# Minibinder variants against a Sulfurimonas periplasmic protein

The target was a periplasmic protein from Sulfurimonas, possibly a single domain of it.

Target sequence: MRNIIISALLATALIAVDYSNMSIQELKNHRGGVAPEDKSAFKAAMKAKMQALSPEERKIEKEEMHAFKASILSTTPEKIAEFEAKMKSLTPERKNALKTKMSSLSMEEKFAFKTKMISMTSQELVQRADELIKEKQVQIK

Starting binder sequence: SDDDEDEIEDLLFIIEFLEDAIEILEDERDYFGEDEDDAKELEKLLKKLYKLLEKVMKKFLKKIA

Predicted starting complex, target first:
Amino acid sequence: MRNIIISALLATALIAVDYSNMSIQELKNHRGGVAPEDKSAFKAAMKAKMQALSPEERKIEKEEMHAFKASILSTTPEKIAEFEAKMKSLTPERKNALKTKMSSLSMEEKFAFKTKMISMTSQELVQRADELIKEKQVQIK
Amino acid sequence: SDDDEDEIEDLLFIIEFLEDAIEILEDERDYFGEDEDDAKELEKLLKKLYKLLEKVMKKFLKKIA
């Protein structure tokens, strides 16, 4: 009798963490919080959902990746070296403002933010950091 | 010194960016890799990212040595 109840509770708990029952959007929302031991199951569930998409839905997903792929094609060792120099030229306060902003973002938002930072000029990066410093000062008032 | 620590953090930022990009593209390859043209595009992008990561990792390892 007790073993049946325990088994039913354990099966319910396993279903509750089962990534295969999540929608694509639910899986995307969990991407940054997946434990290393669960990563294989998460990837399998996401792959199954993505492969079940209609041809039109698959085209939309691929199109959403176009800007990201273009960013990778434009990323060169020279751009990375330029980015290192831009970061080195920032004051500690400006660096901290950028790092603090990124710590409040999801994995996908953080990645988009980093992509923009790499593409910015030094002046644009300084302006963005100063805007973040101003925003924090207004909120503290 | 303090400059070395800042440079190490900046290199880690770039390493994390490249690693995240690789993970996203490897996942995309898993989702859509059955199409031969898509697979070729993704392998080209991944090969570029692996080379960039190797260069940045070499620089990082020299800094922490």

All structures and outcomes below are computed predictions of the interface, not laboratory measurements.

## The binder's first helix

The mutation L11->V shortened a binder leucine that only grazed target E84. The variant was at parity with the starting design in predicted affinity. Valine also just brushed E84, suggesting that this position contributed little, and the start remained the running best.

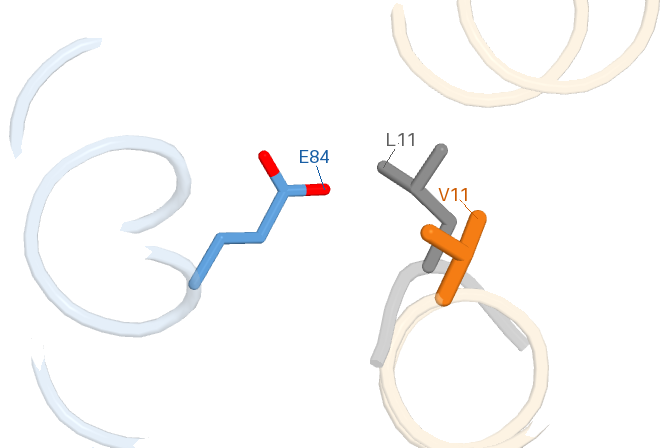
L11->V beside target E84, with the old side chain gray, the new one orange and target residues blue. Only one of the repeated predictions is pictured each time, with dashes for its possible hydrogen bonds; the description keeps to bonds found in a majority of the models.

D27->N neutralized a binder aspartate that formed salt bridges with target R31 and K43. Predicted affinity came out behind the running best. Asparagine lost those bridges and lay only loosely against target F42, so the negative charge probably mattered.

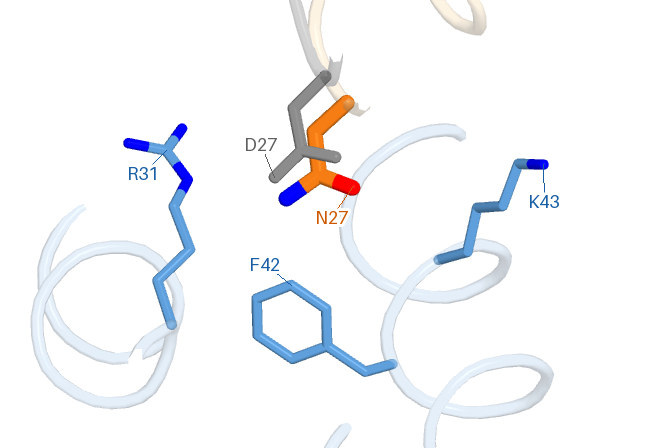
D27->N with target R31, F42 and K43.

E28->D shortened a binder glutamate that rested on target M65. The binder was predicted to hold the target more firmly, and this variant became the running best. Aspartate kept the M65 contact, while binder F32 also reached M65, binder I24 met target R31, and binder Y31 gained a backbone hydrogen bond to target R58. The shorter side chain may have let its neighbors settle closer.

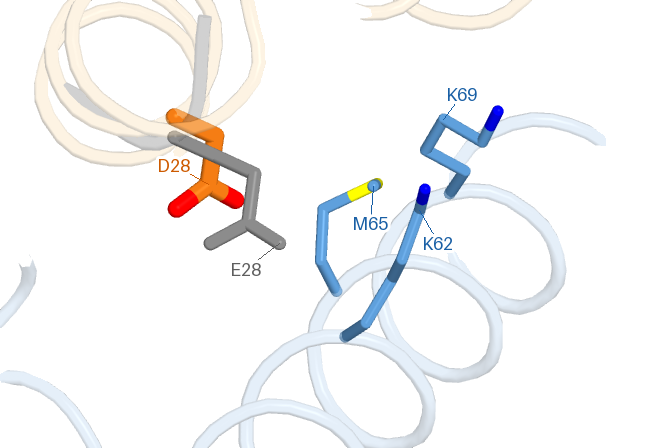
E28->D with target K62, M65 and K69.

## Both helices against target residues 62 to 73

L45->Q placed an amide in the binder's second helix, where leucine lay against target K69 and I72. The variant lost to the running best on predicted affinity. Glutamine touched target L73 instead, and binder L25 came away from target F68. A polar group probably suited this hydrophobic patch poorly.

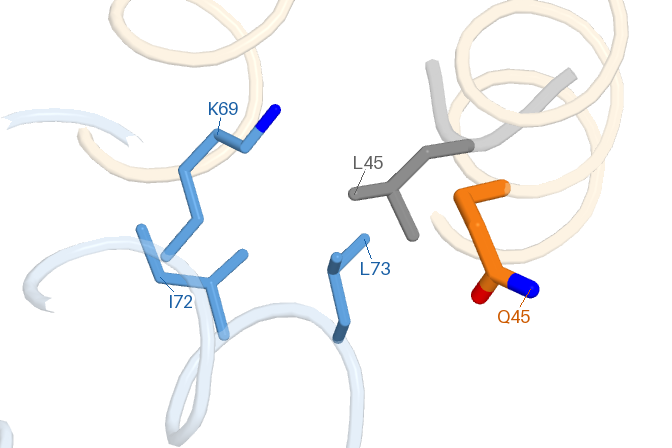
L45->Q with target K69, I72 and L73.

L25->F enlarged the binder residue that sat on target F68. Predicted binding worsened sharply. The ring contacted target F68, K69 and I72, but binder E41 lost its salt bridge to K69 and binder D38 left target M65. The added bulk may have displaced the second helix.

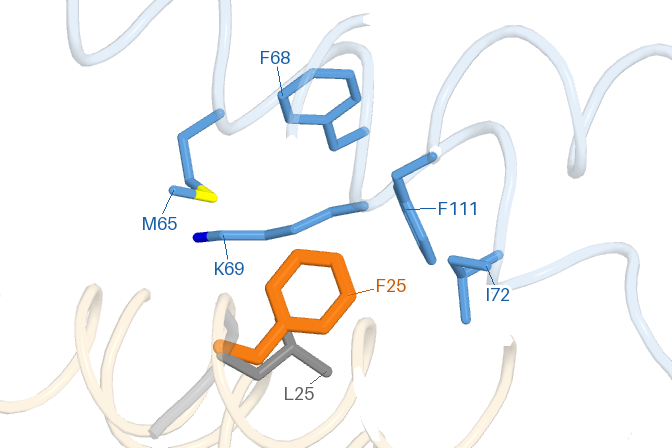
L25->F with target M65, F68, K69, I72 and F111.

In E16->Y/D38->E, binder E16 had formed a salt bridge with target K114, while binder D38 had paired with target K62 and touched M65. The result was parity in predicted affinity, and the running best stood. Tyrosine scarcely met K114. Glutamate kept M65, traded K62 for target K69 and hydrogen-bonded to target H66. The effects may have canceled, or both may have been small.

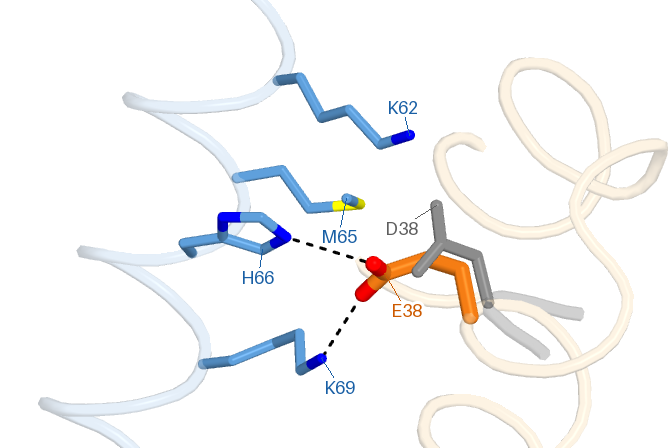
D38->E with target K62, M65, H66 and K69.

## The middle stretch of the first helix

D10->T/D20->E replaced binder D10, which touched target M87 and paired with K95, and binder D20, which lay on target M107. Predicted affinity came out ahead, and both mutations were carried forward. Threonine nestled against target F83, E84 and M87, binder D6 took over the K95 bridge, and the new glutamate reached target F111. An uncharged residue plausibly fitted better beside acidic E84, although neither mutation was tested alone.

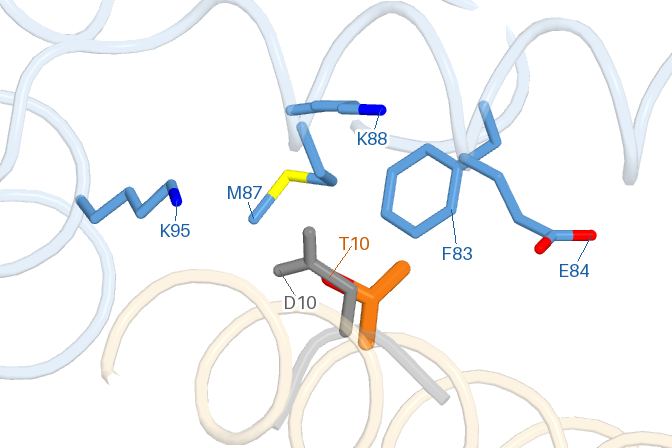
D10->T with target F83, E84, M87, K88 and K95.

E9->D/L25->M altered binder E9, the partner of target K99, and binder L25, which rested on target F68. The modelled binder held the target less firmly. Aspartate preserved the K99 bridge, and methionine spread across target M65, F68 and K69. Binder D38 and E41 lost their bridges to K69, recalling the disturbance with phenylalanine at 25, though the pair left the cause open.

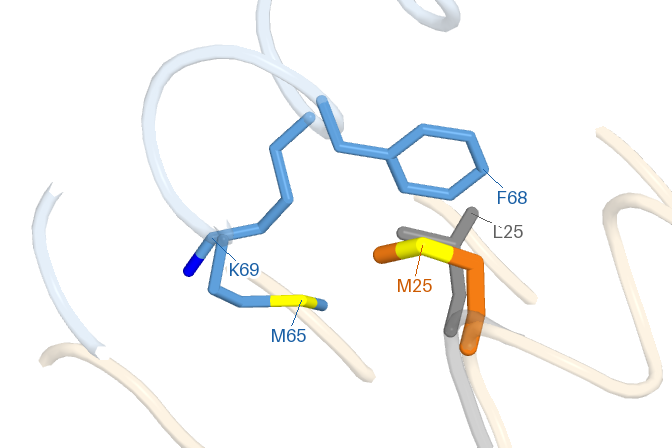
L25->M with target M65, F68 and K69.

F17->W enlarged a binder ring lying among target I72, F111, K114, T115 and I118. The variant won on predicted affinity and became the running best. Tryptophan retained those contacts, reached target T75 and hydrogen-bonded to T115. The site apparently had room for a larger ring and offered a partner for the indole NH.

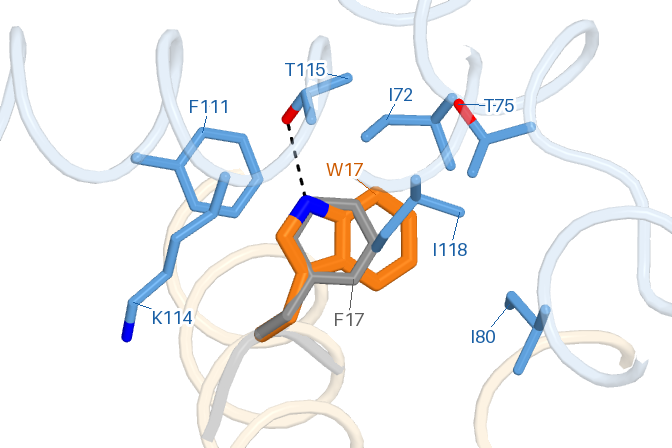
F17->W with target I72, T75, I80, F111, K114, T115 and I118.

E16->Q/L25->M changed the binder residues that paired with target K114 and sat on target F68, respectively. Predicted binding worsened. Glutamine gave up the salt bridge, methionine touched target F68 and I72, and binder L45 lost I72. Methionine at 25 was the likelier cause, since it appeared in both weaker pairs and the K114 bridge had earlier been lost in a tie, but it was never isolated.

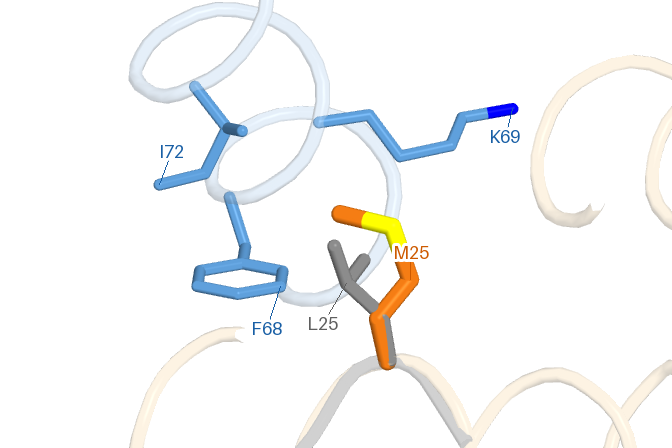
L25->M with target F68, K69 and I72.

L25->R put a positive charge in place of the binder leucine on target F68. The variant showed a loss in predicted affinity. Arginine only skimmed target M65, I72 and F111, and binder I24 lost F68 as well. Taken together, the substitutions at 25 suggested a need for a compact hydrophobic side chain.

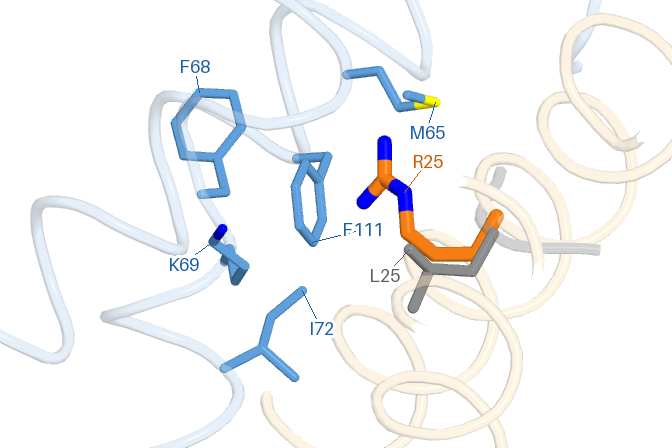
L25->R with target M65, F68, K69, I72 and F111.

## Aromatic sites and their neighbors

F32->W enlarged the binder ring set among target M50, R58, E61, K62 and M65. Its predicted affinity came out even with the running best, which was retained. Tryptophan met the same residues, so the extra surface seemed to add little.

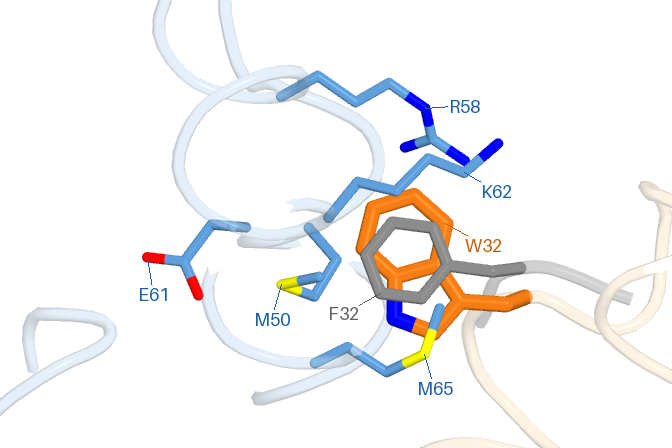
F32->W with target M50, R58, E61, K62 and M65.

T10->D/Y31->L replaced binder T10, which lay on target F83, E84 and M87, and binder Y31, which lay on target M46, K47 and M50. The binder was predicted to hold the target far less firmly. Leucine kept the tyrosine's partners, although binder F32 lost target M65. Aspartate left F83 and E84 and reclaimed target K95 from binder D6. Restoring a charge near E84 may have been costly, but either mutation could have contributed.

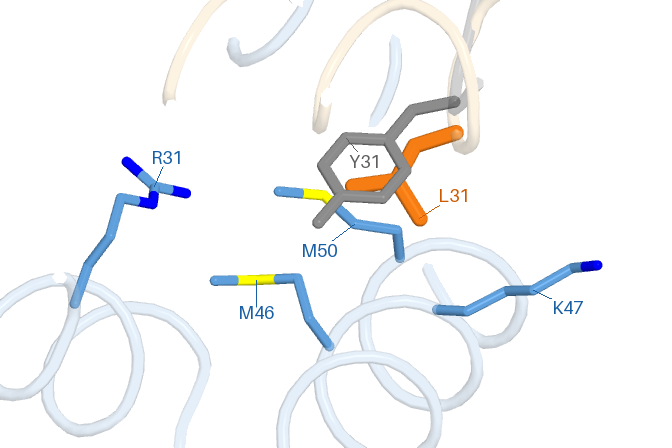
Y31->L with target R31, M46, K47 and M50.

F13->Y added a hydroxyl to a binder ring surrounded by target F83, M102, K114, M117 and I118. The variant lost on predicted affinity. Tyrosine kept only M102 from that group and met target K99 instead. The largely nonpolar pocket probably could not accommodate the hydroxyl.

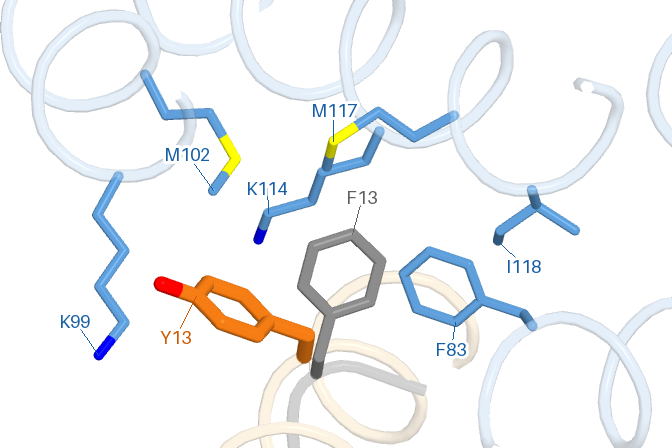
F13->Y with target F83, K99, M102, K114, M117 and I118.

Y31->M/K48->Y exchanged the binder tyrosine on target M46, K47 and M50, and a binder lysine that was marginally in contact with target L73. Predicted binding improved, and both mutations joined the running best. Methionine stayed on M46 and M50, tyrosine merely grazed target P77, and binder E9 gained a bridge to target K95. Flexible methionine may have suited its nonpolar neighbors, but the contacts did not clearly explain the gain or assign it to either mutation.

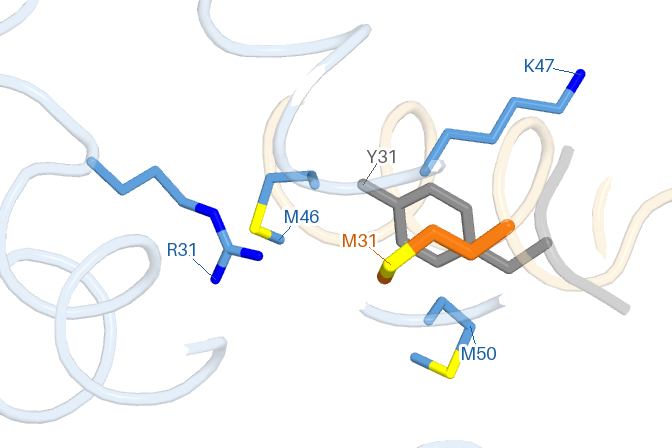
Y31->M with target R31, M46, K47 and M50.

D3->E/F32->Y changed binder D3, which hardly reached target K88, and binder F32, which lay among target M50, R58, E61, K62 and M65. Predicted affinity was at parity, and neither mutation was kept. Glutamate remained peripheral. Tyrosine lost R58 but hydrogen-bonded to the E61 backbone, consistent with a site that accepted different aromatic rings.

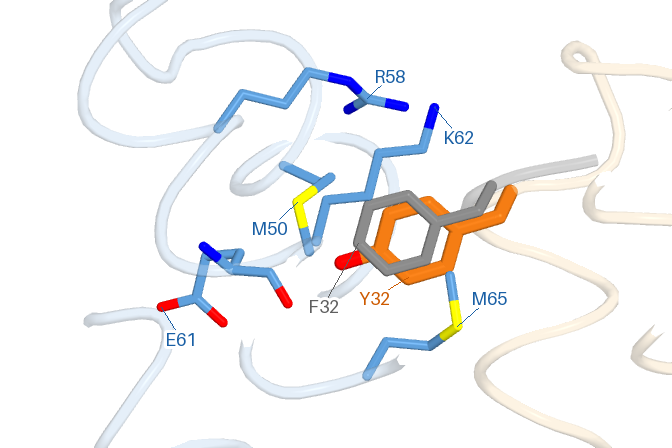
F32->Y with target M50, R58, E61, K62 and M65.

E20->D/A21->Y altered binder E20, which touched target M107 and F111 and paired with K114, and binder A21, which sat against target I72 and F111. Predicted affinity came out far behind the running best. Aspartate kept only F111. Tyrosine added target F68 and a hydrogen bond to target S71, but may have crowded a closely packed spot. Its effect could not be separated from the shortening at 20.

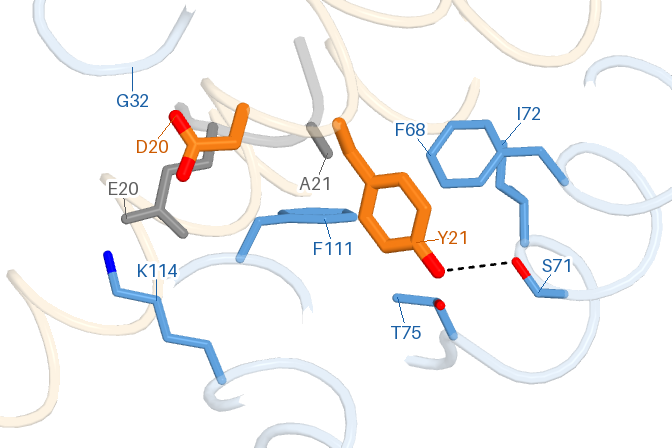
E20->D/A21->Y with target G32, F68, S71, I72, T75, F111 and K114.

## The interface as a whole

The overall best design carried D10->T/F17->W/D20->E/E28->D/Y31->M/K48->Y. It was predicted to bind far better than the start, and its interface was modelled with confidence.

Final binder sequence: SDDDEDEIETLLFIIEWLEEAIEILEDDRDMFGEDEDDAKELEKLLKYLYKLLEKVMKKFLKKIA

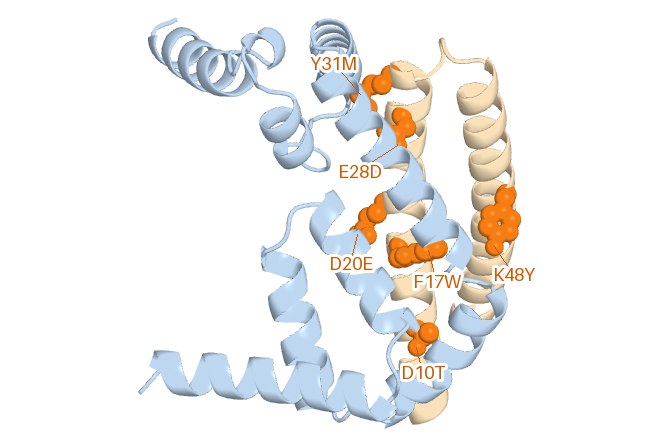
The final complex, with the target pale blue, the binder pale orange and side chains that differ from the start as orange spheres.

The predictions favored a hydrophobic face along the binder's first helix. Binder position 13 preferred phenylalanine in the pocket formed by target F83, M102, M117 and I118, and position 17 preferred tryptophan near target F111 and T115. Leucine suited binder positions 25 and 45, against target F68 and I72. Position 32 accepted any of the aromatic residues tried beside target M50 and M65.

Acidic binder residues complemented the target's basic side chains. The clearest case was D27 against target R31, and aspartate was also preferred to glutamate at 28. Binder T10, E20, M31 and Y48 were favored only as members of pairs.

The predictions argued against a hydroxyl at binder position 13, bulk or positive charge at 25, loss of charge at 27 and a polar amide at 45, and less certainly against aspartate at 10 or a large residue at 21. Additional contacts at a mutated position did not ensure better predicted binding when neighboring interactions were lost.